Designing a nanobody against a Rieske iron-sulfur protein

The target is a Rieske (2Fe-2S) iron-sulfur domain protein from Betaproteobacteria: MEDKETCACAAQAPVNAHRRRIFKIAAVGLMAGMGLQGRSAQAMETVPEELRHATGDRLVEDDAEGEPTPLKLGDLRVGKPLLAFPFDVASKKVRSETRLNKIVLLRLPEAELDAESKAVSAGGVLAFSAICTHMGCDIKTWMSSEKVFACFCHGSKFRPLDHGSVAGGPAPRPLPVLPLKLEGDELVIAGPFATPPGFTAQA

The starting binder is a nanobody (VHH) of 115 residues: QVQLQESGGGLVQAGGSLRLSCAVSGITVSDANSYWYRQAPGKQRELVAIIFPVGSAFYADSAKGRFTISRDNTKNTVYLQMDNLKPEDTAVYYCNALAGDKRYWGQGTQVTVSS

Modelled complex:
């Protein structure tokens, strides 16, 4: 019981949320009335503009030792997922202030990617938000026989080879795609997440 | 129930343009991934374009620079603008949406490009 709410609160929790309570991650409710913001930016209550990743960012491994090093295609092993954060080349800053920027990378043989996956991939590497859309646990497990990402918090499964579609469990929506491209041998973020990362508390 | 209905196909001369429409009911297109595919006689169905809920668009190589996918959220409709059409673009064009765990297909609209 308590591990559920602790898990759900890790990335988006209100400060000092000691009391166990069913709460909605209704970020600032004022955003609901600002239709103009929806066209020019992602949902502001979840990722402040200054913390968002940008097209052209590189990727650096989560919890890597030493200086952050932009990931190259050759750094990824086929079939082994890797957690990463966006890296701003100009400022040399890792964009890790929010878990909502956390990315799961999966390299597969290019022959296994269909046209939809190739359109948003880099050299066989697919990228998604690492934040489960059910309640915000990290997505870091690839089950190769079923071809799914699995979240072991509550059993959500997603299909990386179908743009993150839900394959089972309680997640209410697909895992957000992060478009990638190659520049030389470096993995480069090619656009915003396809949908806002994270979970939405709903009835 | 979810329905996708394509329209706007027809016969056009090479070099011409067409705009396909996909009217969607039963789901909100701004919450779904939307796709255009095509299938020429005797060939496998192939991807043409993608538009994600955030509005980002991606294209197959055969479509880049000539085709544009777009979406009108107030009409719950997805579009494919096809410019500089070639005879090899002759195909049935299908729209598709991914929402949750399911993909939804339209019935298709014929595009025929004469030389």
């Amino acid at each position: 019981m308590e591990d559920k709410e602790t898990c759900a609160c890790a990335a988006q929790a209100p400060v000092n949320a000691h009391r166990r309570r069913i709460f909605k991650i209704a970020a600032v409710g004022l955003m609901a009335g600002m239709g103009l913001q929806g066209r020019s930016a992602q949902a502001m209550e979840t990722v402040p503009e200054e913390l968002r990743h940008a097209t052209g960012d590189r990727l650096v491994e989560d919890d890597a030792e030493g200086e952050p090093t932009p990931l190259k295609l050759g750094d990824l092993r086929v079939g082994k997922p890797l957690l990463a954060f966006p890296f701003d080349v100009a400022s040399k800053k890792v964009r890790s202030e929010t878990r909502l920027n956390k990315i799961v990378l999966l390299r597969l043989p290019e022959a296994e990617l269909d046209a939809e996956s190739k359109a948003v991939s880099a050299g066989g590497v697919l990228a998604f938000s690492a934040i489960c859309t059910h309640m915000g646990c990290d997505i870091k497990t690839w089950m190769s026989s079923e071809k799914v990402f699995a979240c072991f918090c509550h059993g959500s499964k997603f299909r990386p080879l179908d743009h993150g579609s839900v394959a089972g469990g309680p997640a209410p929506r697909p895992l957000p795609v992060l478009p990638l491209k190659l520049e030389g041998d470096e993995l480069v973020i090619a656009g915003p997440f396809a949908t806002p990362p994270g979970f939405t508390a709903q009835a | 129930q979810v329905q996708l209905q394509e329209s706007g196909g027809g016969l056009v001369q090479a070099g011409g343009s067409l705009r396909l429409s996909c009217a969607v009911s039963g789901i909100t297109v701004s919450d779904a991934n939307s796709y255009w595919y095509r299938q020429a006689p005797g060939k496998q169905r192939e991807l043409v374009a993608i538009i994600f809920p955030v509005g980002s668009a991606f294209y197959a190589d055969s479509a880049k620079g000539r085709f544009t996918i777009s979406r009108d959220n107030t009409k719950n409709t997805v579009y494919l603008q096809m410019d500089n059409l070639k005879p090899e673009d002759t195909a049935v064009y299908y729209c598709n949406a991914l929402a949750g765990d399911k993909r939804y297909w339209g019935q298709g609209t014929q595009v025929t490009v004469s030389s």

Both chains are numbered sequentially, without an antibody numbering scheme. The site on the target comprises helix residues A115, E116, A119 and V120, strand residues S165 and V166, and loop residues including D162, H163, P174, V177, P179 and A190 to T195. The nanobody meets it with all three CDR loops and with framework residues Y37 and L47.

Every structure and outcome here is a computer prediction, with binding judged by how a model scores the interface. Each trial mutates the nanobody and is compared with the reference, the best design so far.

Trial 1 makes the mutation G100D in CDR3, where the glycine only grazes target S165, V166 and P174. The variant comes out far behind in the prediction. It cannot be placed reliably on the target, so there are no new contacts to inspect. An aspartate may fit poorly in this version of the loop.

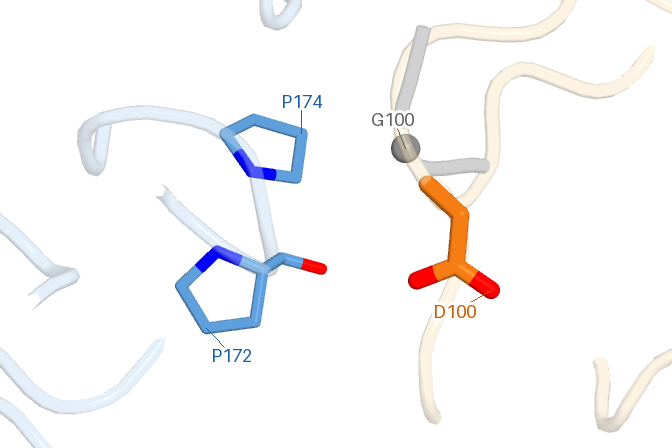
G100D overlaid on the reference pose near P172 and P174, with the old side chain gray, the new one orange and target residues blue. Each close-up shows one of several predicted models, with close polar atoms joined by dashes; a bond that most other predictions lack is treated as absent in the text.

Trial 2 combines F52L and F58V in CDR2 with D101N in CDR3. F52 lies against target V120, H163, V177 and A194, F58 against V120 and P179, and D101 against V166. The modelled interface deteriorates sharply, and no dependable pose emerges. Shrinking both aromatic residues may leave too much of this largely nonpolar surface uncovered.

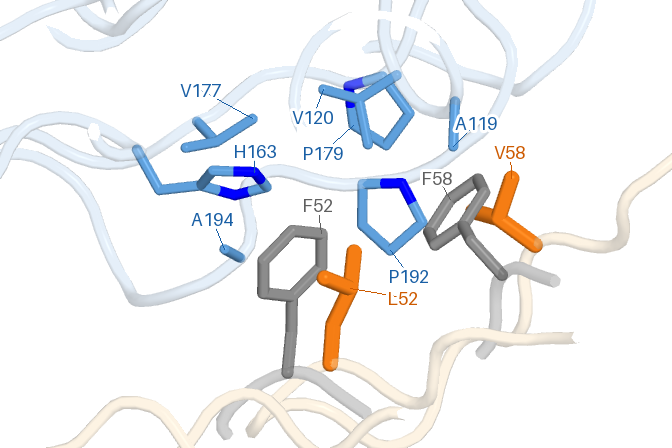
F52L and F58V among target A119, V120, H163, V177, P179, P192 and A194.

Trial 3 tries F52R, S56V and D101A. Besides F52 and D101, this alters a CDR2 serine that just brushes target P192. By the score it is far inferior, and its placement is uncertain. Arginine would put a charge among mostly nonpolar neighbors, although the other mutations could also contribute.

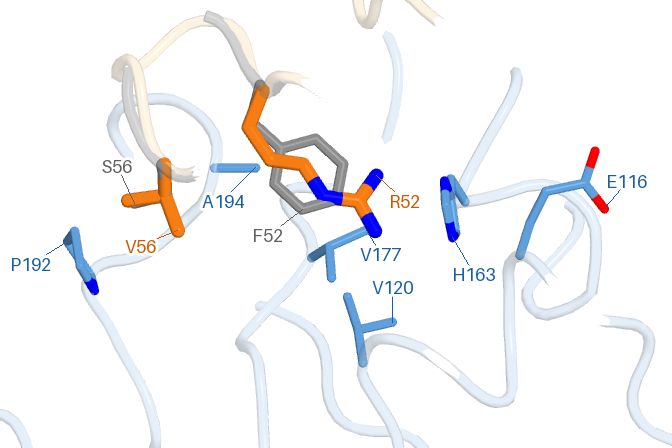
F52R and S56V overlaid on the reference pose, with target E116, V120, H163, V177, P192 and A194.

Trial 4 pairs F52G with L98F, changing the ring beside target V177 and a CDR3 leucine that rests on S165. The pair falls well behind in the prediction, with no trustworthy pose. Glycine offers nothing to fill the space the ring leaves, and added bulk at 98 evidently does not compensate.

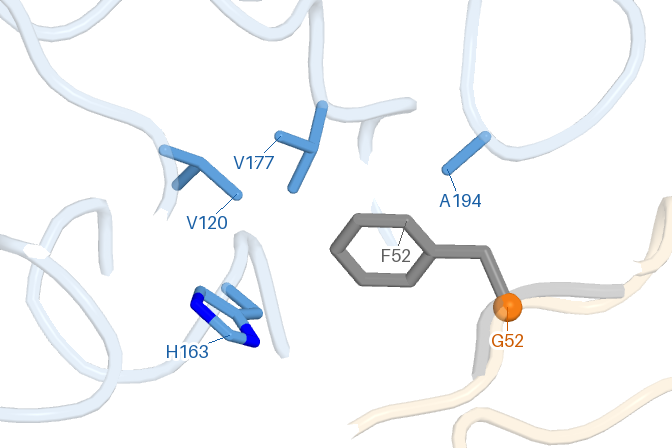
F52G overlaid on the reference pose, beside target V120, H163, V177 and A194.

Trial 5 introduces S56D, at the edge of target P192, and R103T, at a CDR3 arginine that forms a salt bridge with target D162. The modelled interface deteriorates badly, leaving the binding geometry unresolved. Together the mutations remove a positive charge and add a negative one, which plausibly suits a site containing D162 and E116 poorly.

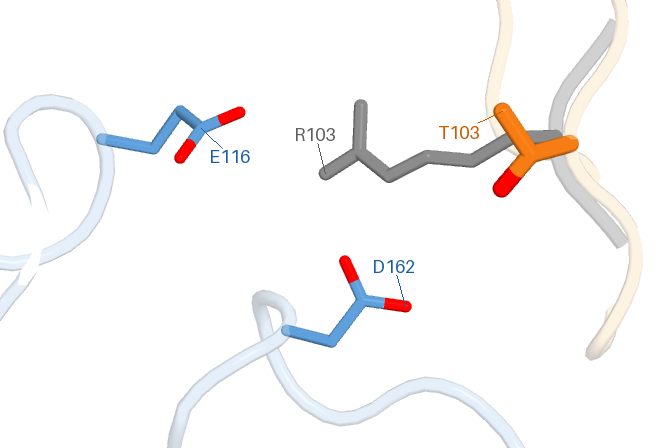
R103T overlaid on the reference pose, near target E116 and D162.

Trial 6 tests Y35R and F58W. Y35, in CDR1, contacts target E116 and H163 and hydrogen-bonds to the latter, while F58 covers V120 and P179. This variant is much inferior by the score and has no convincing pose. Arginine may fail to reproduce the tyrosine's flat ring and hydrogen bond, or tryptophan may be too large.

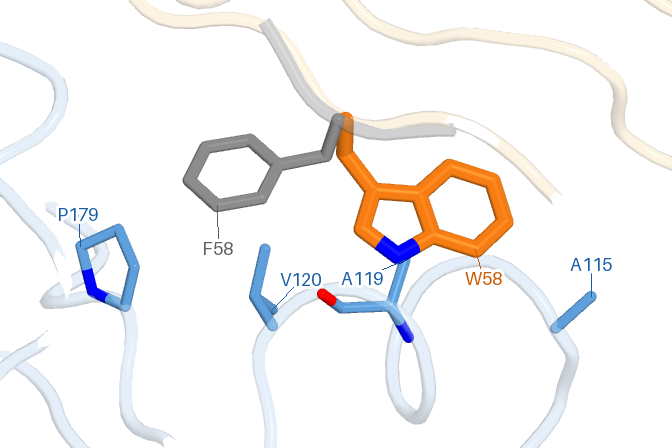
F58W overlaid on the reference pose, with target A115, A119, V120 and P179.

Trial 7 makes N33S and F52Y. N33, in CDR1, makes only glancing contact with target H163, which F52 also touches. The prediction puts the variant far behind and cannot settle its position. Both changes look conservative, but the new tyrosine hydroxyl might be buried without a partner.

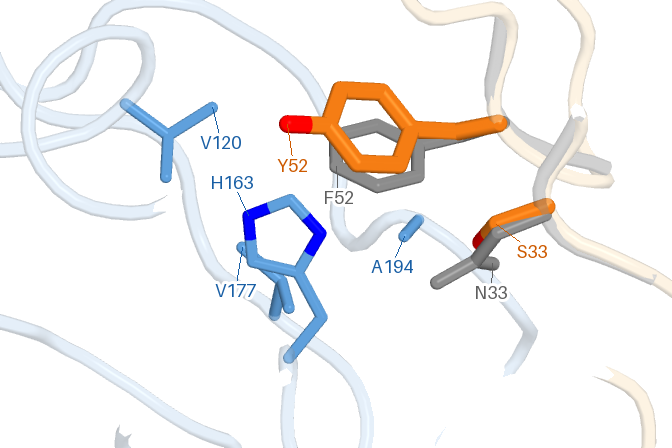
F52Y and N33S overlaid on the reference pose, beside target V120, H163, V177 and A194.

Trial 8 brings together N33F, F52L and D101N, at the residues next to target H163, the patch around V177, and V166, respectively. The modelled interface improves greatly, and this becomes the reference. F33 now packs against H163, V177 and A194, much of the surface F52 used to cover, while L52 meets P179 and A194. N101 hydrogen-bonds to the backbone of V166, binder P53 gains contact with A194, and L98 leaves S165.

The likely explanation is that a ring at 33 takes over the job of the ring at 52. F52L and D101N also appeared in trial 2, so the contrast points to having F33, keeping F58, or both.

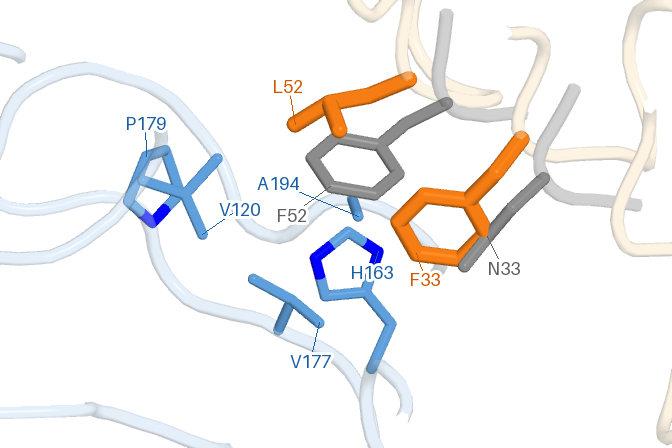
F52L and N33F among target V120, H163, V177, P179 and A194.

Trial 9 applies G100D to the new reference, where G100 lightly touches target S165 and P174. It comes out ahead in the prediction and is carried forward. D100 makes no lasting contact with the target, but binder L98 now rests on H163, so the benefit may come indirectly through the shape of CDR3. The contacts do not explain the reversal from trial 1, but it shows that a mutation's effect can depend on the rest of the design.

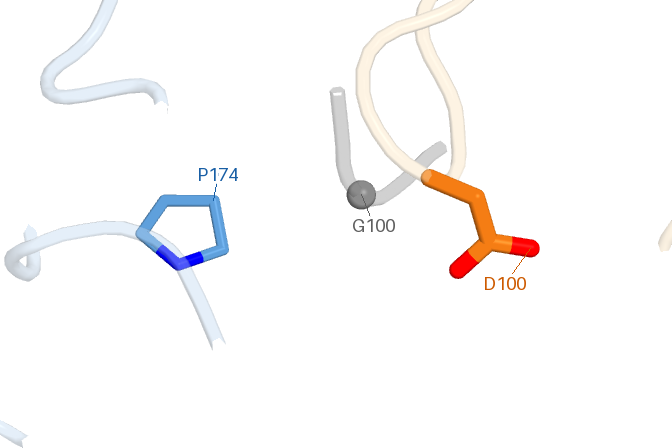
G100D beside target P174.

Trial 10 combines F33W with V54G. F33 covers target H163, V177 and A194, while V54, in CDR2, lies against P192 and A194 and forms a backbone-to-backbone hydrogen bond with A194. The result is far inferior by the score. The nanobody shifts, W33 keeps H163 and V177 but loses A194, and G54 has no stable contact. The hydrogen bonds from Y35 to H163 and from N101 to V166 also disappear. A larger ring or a more flexible CDR2 could each have disturbed the fit.

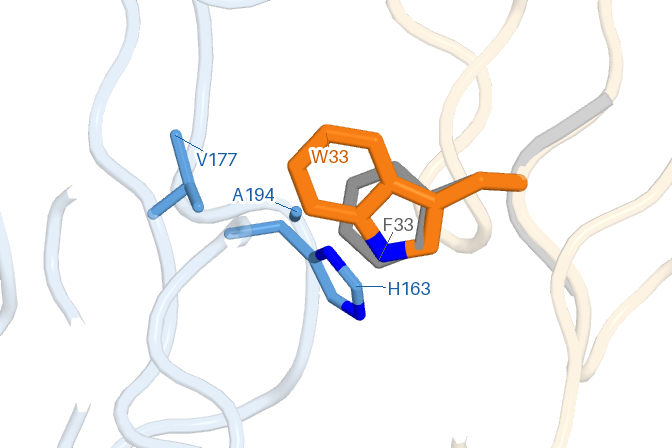
F33W beside target H163, V177 and A194.

Trial 11 makes F33T, P53L and F58D. Along with F33, it replaces P53, which sits on target A194 and T195, and F58, which now spans A119, V120, P179 and A190. The modelled interface deteriorates severely, and no reliable pose is found. Losing both rings while placing a carboxylate against a nonpolar patch is a plausible cause.

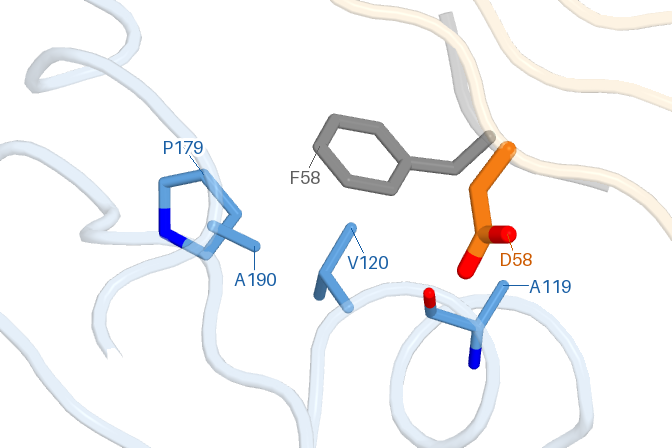
F58D overlaid on the reference pose, with target A119, V120, P179 and A190.

Trial 12 changes three CDR2 residues through I50F, V54L and F58H. I50 touches target E116, V54 lies along P192 and A194, and F58 covers the patch around V120. The variant ends up far behind in the prediction, without a well-defined pose. Larger residues at 50 and 54 may crowd the interface, and histidine is a more polar ring than phenylalanine.

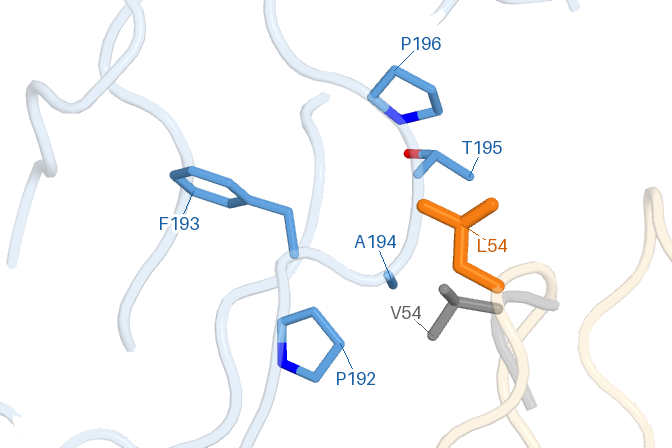
V54L beside the target loop from P192 to P196.

Trial 13 tries L52G, P53E and R103Y. L52 contacts target A194, P53 contacts A194 and T195, and R103 here forms salt bridges with E116 and D162. The score rates it far inferior, and its docking is uncertain. It gives up nonpolar packing, the proline's rigidity and a charge pairing all at once, so no single cause can be picked out.

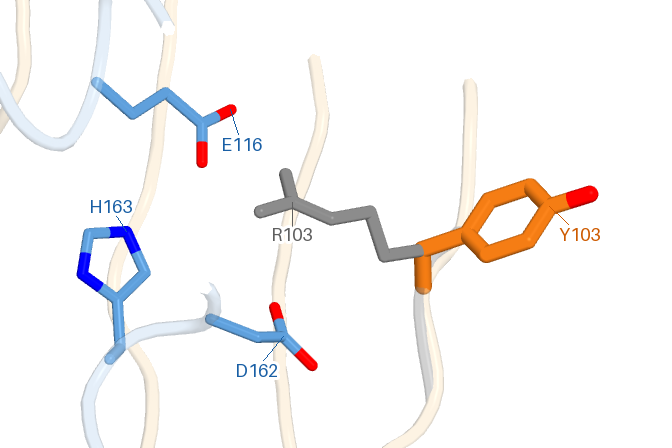
R103Y overlaid on the reference pose, near target E116, D162 and H163.

Trial 14 makes P53A alone, replacing the proline that lies on target A194 and T195. The modelled interface deteriorates by a wide margin. A53 scarcely reaches either residue, and its neighbor V54 loses the backbone hydrogen bond to A194. Proline probably both supplies packing and holds CDR2 in the shape that this bond requires.

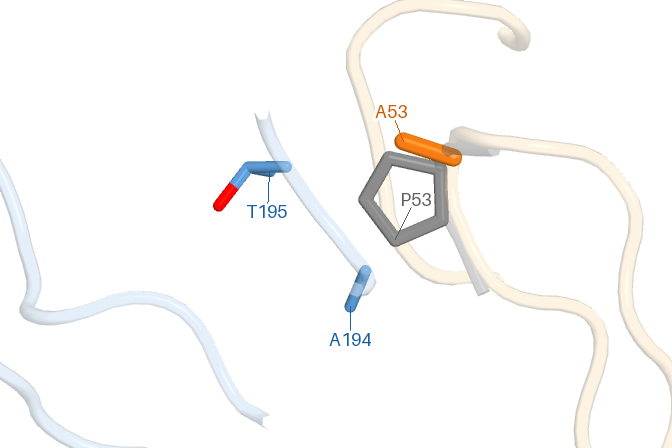
P53A beside target A194 and T195.

Trial 15 pairs T28S with V54S. T28, in CDR1, has no consistent contact with the target, whereas V54 touches P192 and A194 and makes the backbone bond. The variant is superior by the score and becomes the reference. S28 likewise stays clear of the target, S54 keeps the valine's contacts and bond, and N101 loses its hydrogen bond to V166. These contacts do not account for the gain, and neither mutation is isolated, but a nonpolar side chain appears unnecessary at 54.

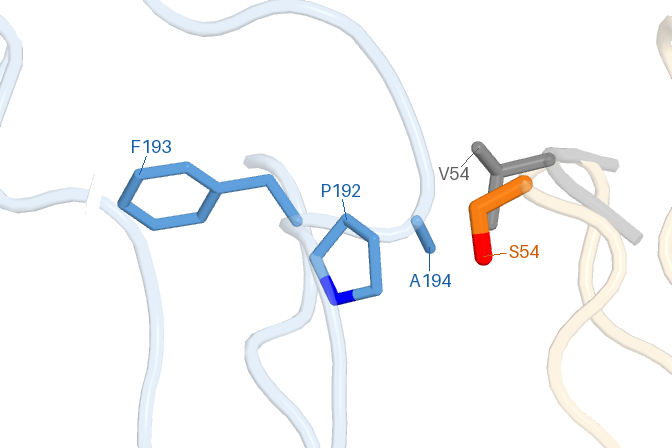
V54S beside target P192, F193 and A194.

Trial 16 tests S54Y and F58L, at the serine bonded to the backbone of target A194 and the ring spanning A119, V120, P179 and A190. It comes out far behind in the prediction. Y54 spreads along the target from P192 to P196 but lacks the backbone bond, L58 retains only A119 and V120, and N101 gains contact with S165. The wider reach at 54 apparently cannot make up for the lost bond and the reduced coverage at 58.

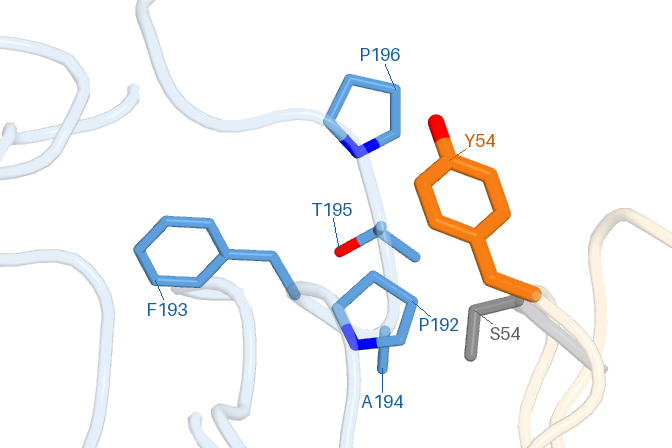
S54Y beside the target loop from P192 to P196.

The best design overall is that of trial 15, carrying T28S, N33F, F52L, V54S, G100D and D101N. Its interface is predicted with confidence, and it is far superior to the start by the score.

Its sequence is: QVQLQESGGGLVQAGGSLRLSCAVSGISVSDAFSYWYRQAPGKQRELVAIILPSGSAFYADSAKGRFTISRDNTKNTVYLQMDNLKPEDTAVYYCNALADNKRYWGQGTQVTVSS

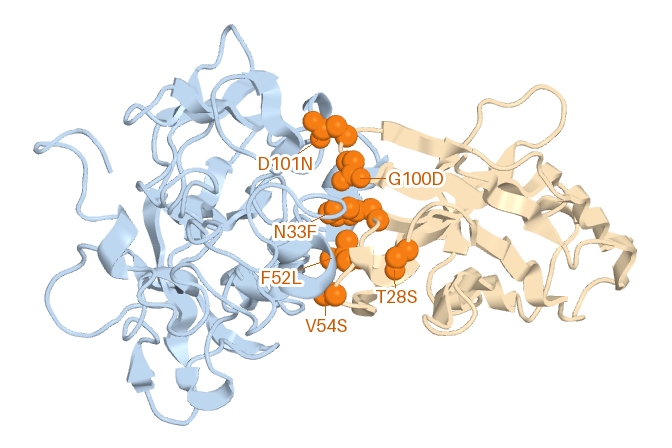
The final complex, with the target pale blue, the binder pale orange and the side chains that differ from the start as orange spheres.

For this target, the predictions favor a binder that covers two largely nonpolar patches with phenylalanines: F33 on target H163, V177 and A194, and F58 on A119, V120, P179 and A190, with L52 between them. They also favor proline at binder position 53 and a compact residue at 54, serine or valine, that preserves the backbone hydrogen bond to target A194.

On the polar side, the favored design hydrogen-bonds to target H163 through Y35 and to E116 through Y37, and pairs the positive charge of R103 with E116. Binder L47, I50 and L98 add packing around A115, E116 and H163. D100 helps only in the later background and makes no steady contact itself.

The predictions argue against replacing P53, the clearest warning because it is tested alone. With less certainty, since the mutations come in groups, they also disfavor replacing F58, Y35 or R103, swapping F33 for tryptophan or threonine, putting glycine or arginine at 52, and putting glycine or a bulky residue at 54.